Mutating a minibinder against the damage-inducible protein DinB

The target, DinB from Bacteroidota (possibly a single domain of it): MSIKDGFLVEMERETNSTRRILDRLKDEDLSFRPHEKSMSLGALAGHVVELHNWVSDALTKNDFNLATDYKPFRPSTVAELKEALDSGYKKNEQTLDAFPEEEWFNQWTMRVDSYVIGEMPKIAALRYVINNHLIHHRGQLTVYLRLLDIPVPGLYGPSADEQK

The starting binder, 70 residues long: RDRAEERAMRLFEAIRKANGDDGGSEDDEDALYNFFQRFANDSDDDDDDDYDLDVLADILMTAARFFPRR

Folding the sequences together gives this model.
Amino acid sequence: MSIKDGFLVEMERETNSTRRILDRLKDEDLSFRPHEKSMSLGALAGHVVELHNWVSDALTKNDFNLATDYKPFRPSTVAELKEALDSGYKKNEQTLDAFPEEEWFNQWTMRVDSYVIGEMPKIAALRYVINNHLIHHRGQLTVYLRLLDIPVPGLYGPSADEQK
Amino acid sequence: RDRAEERAMRLFEAIRKANGDDGGSEDDEDALYNFFQRFANDSDDDDDDDYDLDVLADILMTAARFFPRR
């Protein structure tokens, strides 16, 4: 059992959970904002999907320069969200499957050109910057679904919409 | 315009504070400032630039708060 085996299982299950959320959305839902200080549903969902895809888009580099390497994901449709999630998962699986054990302890640097934002081992980046972070935002999406009267899927356990 | 620039400057200062910067090299600070101004200016005057800055703030502050540079 290697470090990657645990993350591969987690990635598959969390990607499936995100897909269940996206399956509930319609294009007209993407403009919804619960508050003027909140992200739109489309922006928040796009952010969740792009964080999933940082496994391949960001962790394959030791040095992630936001000025050149980060392309904000701005989905216009639910189809774009789903396509990005599913194509990204295929790349992410190949990426982690190819990771040698020493890669997890290589330093990962997030910067904007010459300005270093933060530094951490790749294992910490995958845990905190990617997985915990996207899961936090995905939890916010379930509240957006409730506010729109969209049935909420069970992610870790059944939702009220699934038990009845 | 001015709201987007104000938000960009607040984010710039928040990152410097999280990193404990007392005024690093001018080139480093210019790079960060110019990056935020690029996102603020690309949106031109509507709330769509708030979307990009909100996402950037979220990403950058996660790294800066929990894994600051040394």

The binder's third helix lies across a site that includes target His47, His133 and His137, with the hydrophobic target residues Trp54, Leu66 and Met110 alongside. Its first two helices meet the target's strand and loop residues from Val112 to Ile117. All structures and outcomes here come from computation, and none has been measured. Each variant is compared with the parent, the best design up to that point. Residues belong to the binder unless marked as the target's.

1. Y51D replaces a helix 3 tyrosine that rests on target Ala43 and Arg74 and hydrogen-bonds to the target backbone at Phe73. Predicted affinity is higher, and this variant becomes the parent. Asp51 forms salt bridges with target Arg33 and Arg74 and hydrogen-bonds to target Ser40. A small carboxylate probably suits this positively charged patch better than an aromatic ring does.

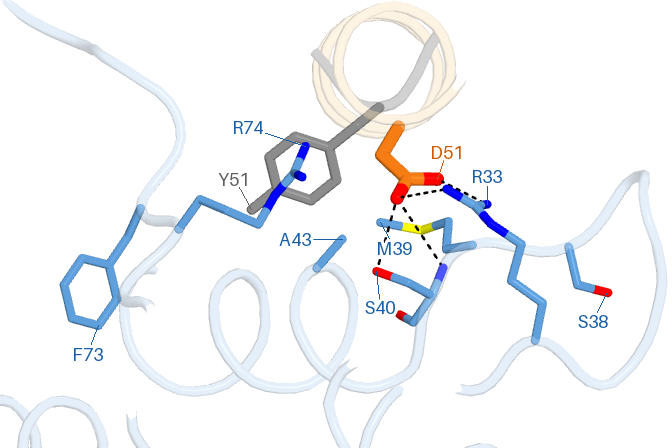
Y51D near target Arg33, Ser40 and Arg74, with the old side chain gray, the new one orange and target residues blue. The close-ups each come from a single predicted structure, whose polar contacts are dashed; only those that persist from model to model count as bonds in the text.

2. I15L/F35M/P68A/R69A alters Ile15, on target Tyr115; Phe35, on target Ala67 and Val112; Pro68, which grazes the target; and Arg69, on target Tyr115 and Val116. The set is predicted to be tolerated, with no real gain, so the parent stays. Met35 keeps the ring's partners and adds target Leu66, while Leu15 hardly reaches the target and both alanines lose touch. Either these contacts matter little or gains and losses cancel.

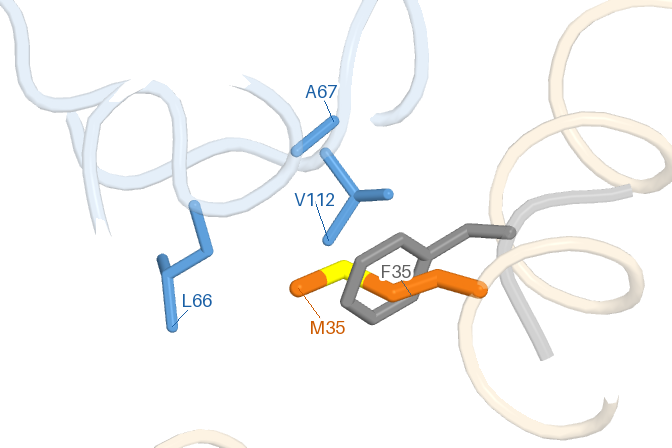
F35M beside target Leu66, Ala67 and Val112.

3. L60M changes a helix 3 leucine lying against target Leu66 and Ile117. The variant ranks level with the parent and is not kept. Methionine reaches the same two residues, so one flexible hydrophobic side chain seems to stand in for the other.

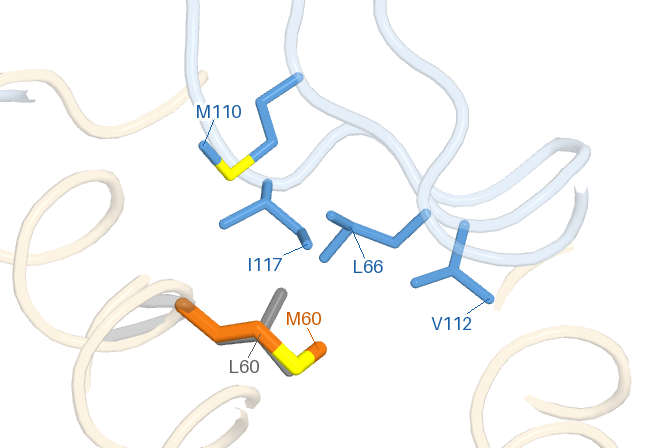
L60M among target Leu66, Met110, Val112 and Ile117.

4. F39I/D42G/S43A/F67H combines three positions lacking steady target contact with Phe67, which lies on target Met120, Ala124 and Tyr128 and pairs its backbone with target Glu119. The combination is expected to enhance affinity and is carried forward. His67 hydrogen-bonds to the target backbone at Val116 and Ile117, while Thr62 and Arg65 gain contact with target Tyr128. A rearranged tail may explain the gain, but no single mutation can be credited.

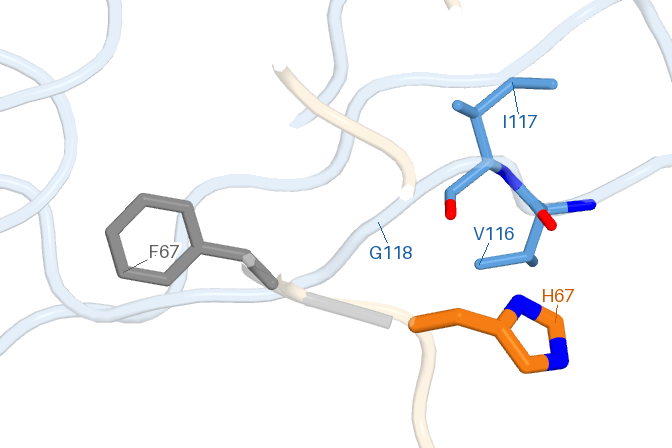
F67H near target Val116, Ile117 and Gly118, with the old binder laid onto the new pose.

5. L32F/D47W/V55Q/I59G involves Leu32, on target Val112 and Tyr115; Asp47, just within reach of target Arg33; Val55, on target Met39 and His47; and Ile59, nestled among target His47, Trp54, Leu66, Tyr70 and Met110. Predicted affinity is far lower, and the variant is dropped. The binder cannot be placed reliably, so its new contacts are unknown. Glycine is a plausible culprit, since it removes a well-packed side chain and tends to destabilize helices, though the other mutations may contribute.

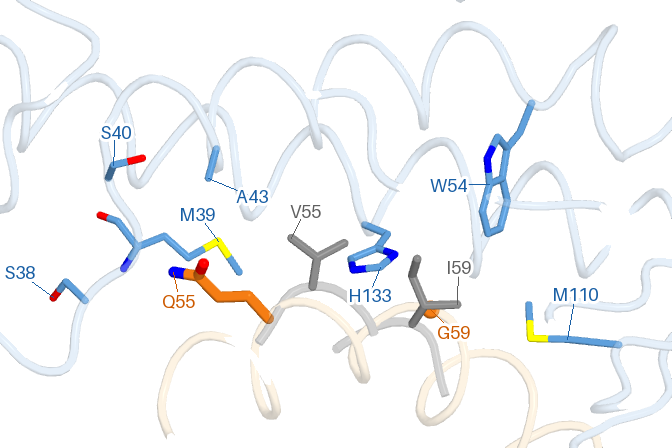
V55Q/I59G near target Met39, Trp54 and Met110, with the variant laid onto the earlier design's pose.

6. A63V/R70Q changes Ala63, which touches only target Met110, and the terminal Arg70, which has no steady partner. The pair is predicted to be advantageous and becomes the parent. Val63 retains target Met110 and adds target Ile117, Gly118 and Val129, while Gln70 remains free. Better filling of a hydrophobic hollow is the likely reason, although valine is not tested alone.

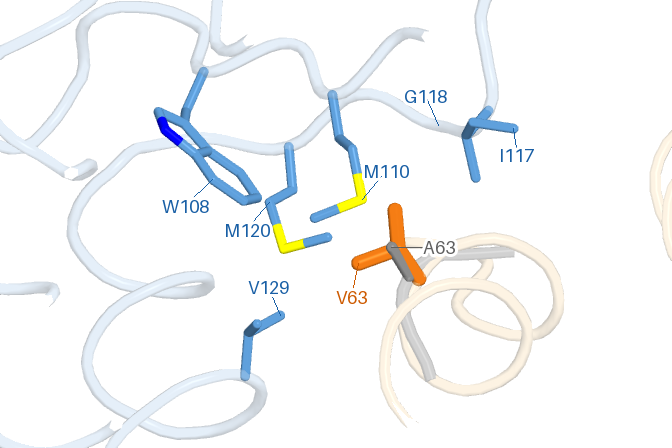
A63V among target Met110, Ile117, Gly118 and Val129.

7. D21T/A64I replaces Asp21, a loop residue now without steady contact, and Ala64, which brushes target Ile117. Predicted affinity is about the same, and the parent stands. Ile64 settles against target Ile117, but Ile15 leaves target Tyr115 and Arg38 loses a salt bridge to target Asp113. Added hydrophobic contact evidently does not guarantee a net gain.

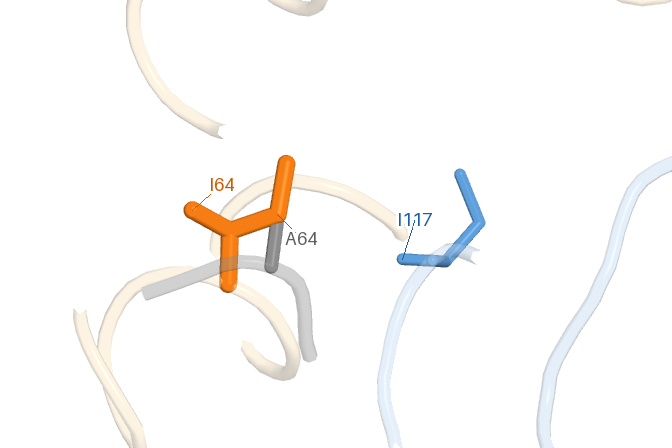
A64I next to target Ile117.

8. D28H/D54V/V55E/I59V changes Asp28, hydrogen-bonded to target Ser114; Asp54, against target Met39; and the packed pair Val55 and Ile59. The variant is far inferior by the score and is discarded. His28 loses the hydrogen bond, and Val59 keeps only target Trp54 and Met110. Glu55 gains a salt bridge to target Arg74 but sits close to the like charge of target Glu50. Repulsion and thinner packing could together outweigh the new polar contacts.

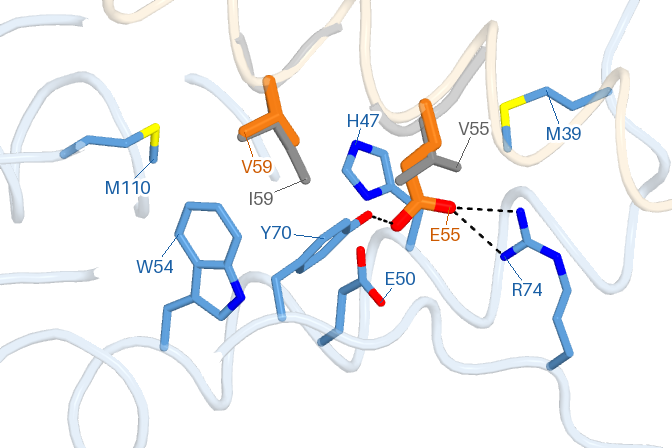
V55E/I59V with target His47, Glu50, Trp54, Arg74 and Met110.

9. E29Y/L32Q/F35Y/L60M alters Glu29, on target Tyr115; Leu32, on target Val112 and Tyr115; Phe35, on target Ala67 and Val112; and Leu60, on target Leu66 and Ile117. It ranks lower and is set aside. Tyr29 finds no steady partner, Gln32 loses target Val112, Tyr35 keeps its predecessor's contacts, and Met60 retains only target Leu66. Since L60M alone made little difference earlier, a looser fit of helix 2 is the likelier cause.

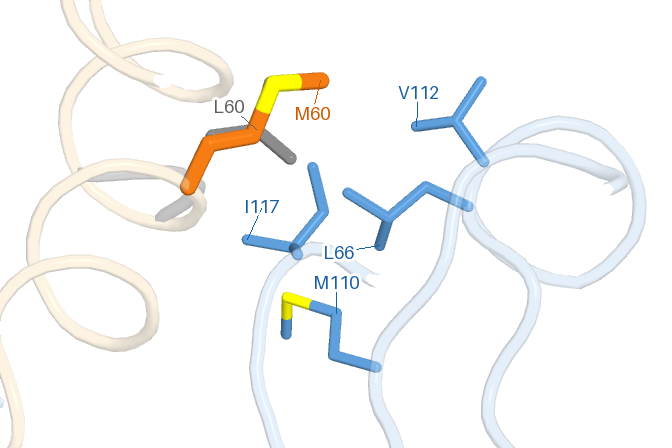
L60M with target Leu66, Met110, Val112 and Ile117.

10. R38M/D48E/V63K/F66K changes Arg38 and Asp48, salt-bridged to target Asp113 and Arg74 respectively, along with Val63 in its hollow and Phe66, which now lies on target Met120, Ala124 and Tyr128. The set is predicted to be severely damaging and is not adopted. No dependable arrangement of the complex emerges. Placing two charged lysines against largely hydrophobic surfaces would be costly, though their share of the loss cannot be separated.

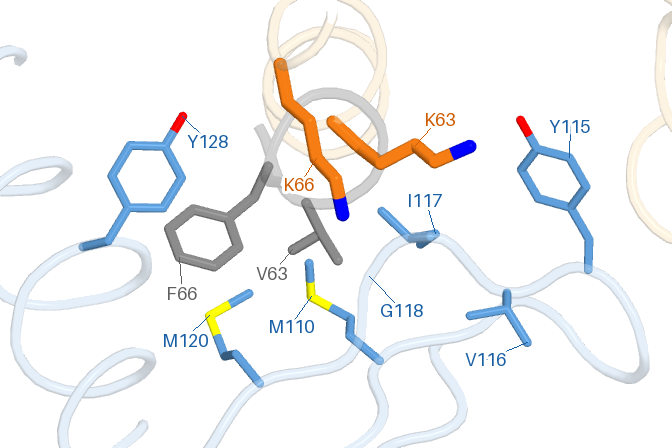
V63K/F66K near target Met110, Ile117, Met120 and Tyr128.

11. I15E/N19D/L60Y/A64V replaces Ile15, on target Tyr115; Asn19, hydrogen-bonded to that tyrosine and the backbone of target Val116; Leu60, on target Leu66 and Ile117; and Ala64, at the edge of target Ile117. These mutations are expected to reduce affinity sharply, so the parent is retained. Glu15 loses contact, Asp19 makes neither hydrogen bond, Tyr60 gives up target Leu66, and Val64 adds little. The acids probably detach helix 1, and tyrosine may be too bulky at position 60.

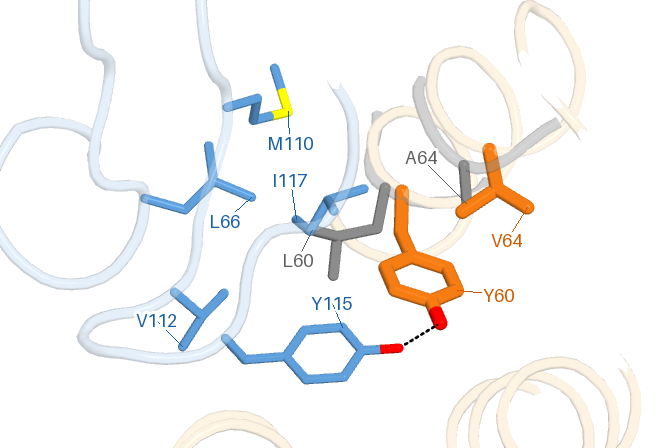
L60Y/A64V beside target Leu66, Val112 and Ile117.

12. V55I/V63Q changes the valine on target Met39 and His47 and the valine on target Met110, Ile117, Gly118 and Val129. The variant ranks far lower and is rejected. Ile55 keeps the same partners, whereas Gln63 hydrogen-bonds to the backbone of target Gly118 but loses target Val129. One hydrogen bond may not repay burying a polar amide, although the larger Ile55 could also be responsible.

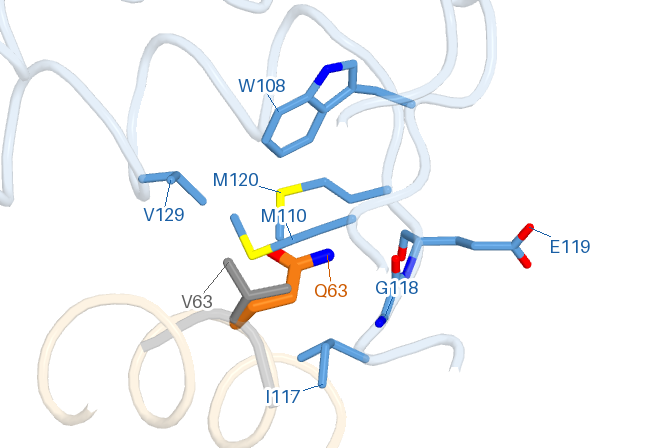
V63Q among target Met110, Ile117, Gly118 and Val129.

13. R69N substitutes a tail arginine that has no lasting contact in this parent. Predicted affinity is essentially unchanged, and the mutation is not carried forward. Asn69 also stays clear of the target, which suggests that this side chain and its charge contribute little.

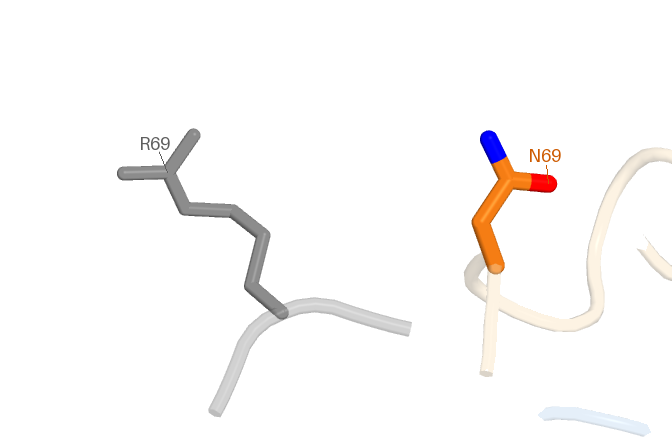
R69N, with the old binder laid onto the new pose and no target residue close enough to draw.

14. D21Y puts an aromatic ring in place of the unengaged loop aspartate. It is predicted to be tolerated without benefit, leaving the parent as it is. Tyr21 makes no steady contact, just as threonine made none here, so the position appears permissive.

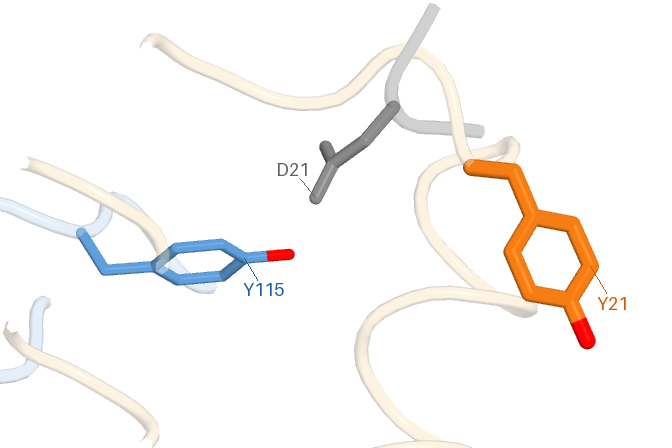
D21Y in the vicinity of target Tyr115.

15. I15Y/D58E enlarges Ile15, on target Tyr115, and lengthens Asp58, which hydrogen-bonds to target His47, His133 and His137. Predicted affinity is much lower, and neither mutation is kept. Glu58 still bonds to all three histidines and Tyr15 still meets target Tyr115, but Asn19 loses both hydrogen bonds and Glu29 leaves that tyrosine. The ring may displace its neighbors, or the longer acid may shift helix 3; the contacts do not settle which.

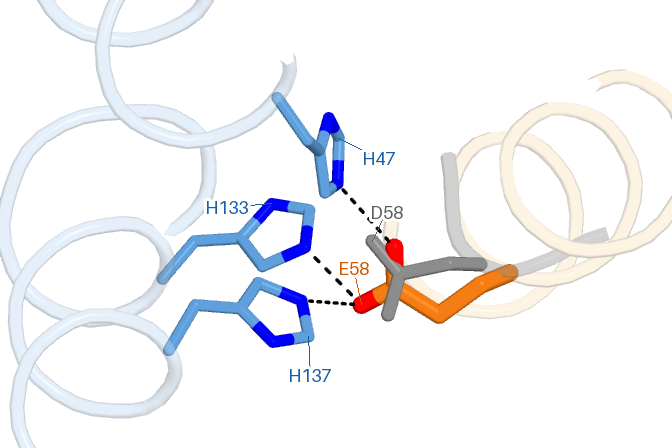
D58E facing target His47, His133 and His137.

16. A31F/D48L changes Ala31, which skims target Val112, Asp113 and Ser114, and Asp48, salt-bridged and hydrogen-bonded to target Arg74. The variant is inferior by the score and goes no further. Phe31 lies against target Asp113 and Ser114, and Leu48 moves to target Pro72. Both the Asp48 salt bridge and that between Arg38 and target Asp113 disappear, and the new packing apparently fails to compensate.

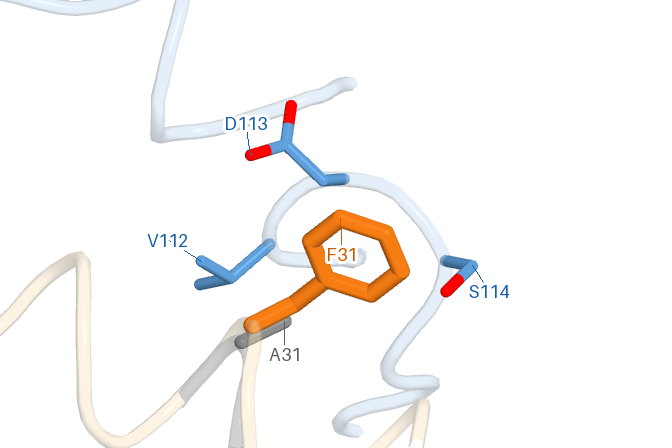
A31F beside target Val112, Asp113 and Ser114.

17. I15V/N19T/F36L/L60M alters Ile15, on target Tyr115; Asn19, hydrogen-bonded to target Tyr115 and Val116; Phe36, which has no steady target contact; and Leu60, on target Leu66 and Ile117. The variant ranks higher and becomes the parent. Thr19 keeps the hydrogen bond to target Tyr115 and also packs against it and target Ile117. Val15 makes only glancing contact, Leu36 none, and Met60 rests on target Leu66. Threonine's pairing of a hydroxyl with a methyl may suit this spot, but its effect is not isolated.

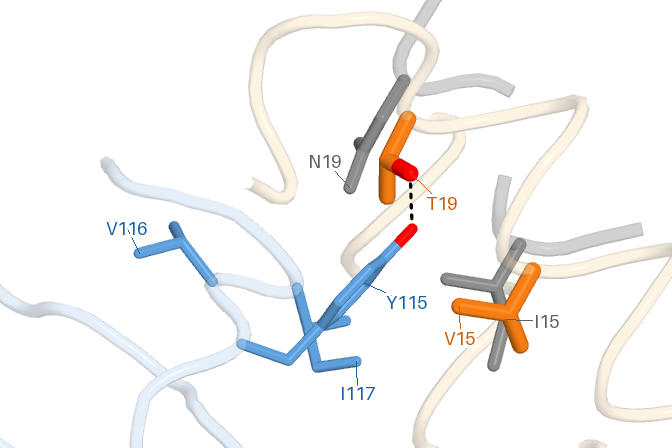
N19T/I15V near target Tyr115, Val116 and Ile117.

This is the best design overall. It carries Y51D, F39I/D42G/S43A/F67H, A63V/R70Q and I15V/N19T/F36L/L60M, and ranks far higher than the start, with a confidently predicted interface.

Its sequence is: RDRAEERAMRLFEAVRKATGDDGGSEDDEDALYNFLQRIANGADDDDDDDDDLDVLADIMMTVARFHPRQ

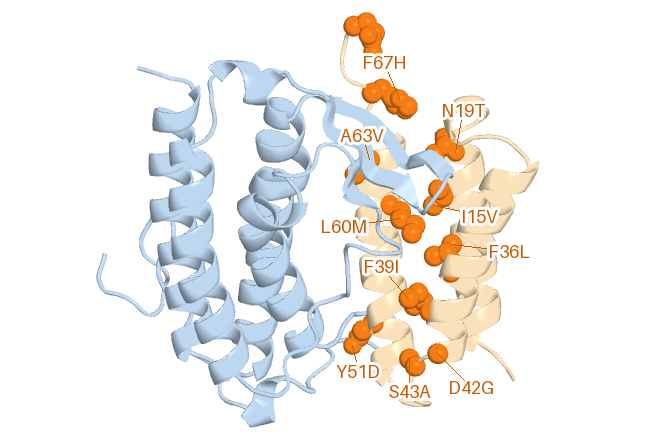
The whole final complex, with the target pale blue, the binder pale orange and side chains that differ from the start as orange spheres.

The predictions favor a binder whose third helix carries the interface with both acidic and hydrophobic side chains. Aspartates at 47, 48, 51 and 52 complement target Arg33 and Arg74, with Asp51 the only one supported by a single mutation. Asp58 meets the three target histidines. The favored hydrophobic residues are valine at 55, isoleucine at 59, leucine or methionine at 60, and valine at 63, with Phe66 covering target Met120 and Tyr128.

Around target Val112 to Ile117, the predictions favor a small, neutral hydrogen-bonding residue at 19, Asp28 for target Ser114, and hydrophobic side chains at 32 and 35. Positions 21 and 69 appear free to vary.

The changes to avoid are inferred from combined mutations, so each is less certain: polar or charged residues at 32, 55, 63 and 66, smaller ones at 59, acids at 15 and 19, tyrosine at 15 or 60, a longer acid at 58, and loss of the acid at 48.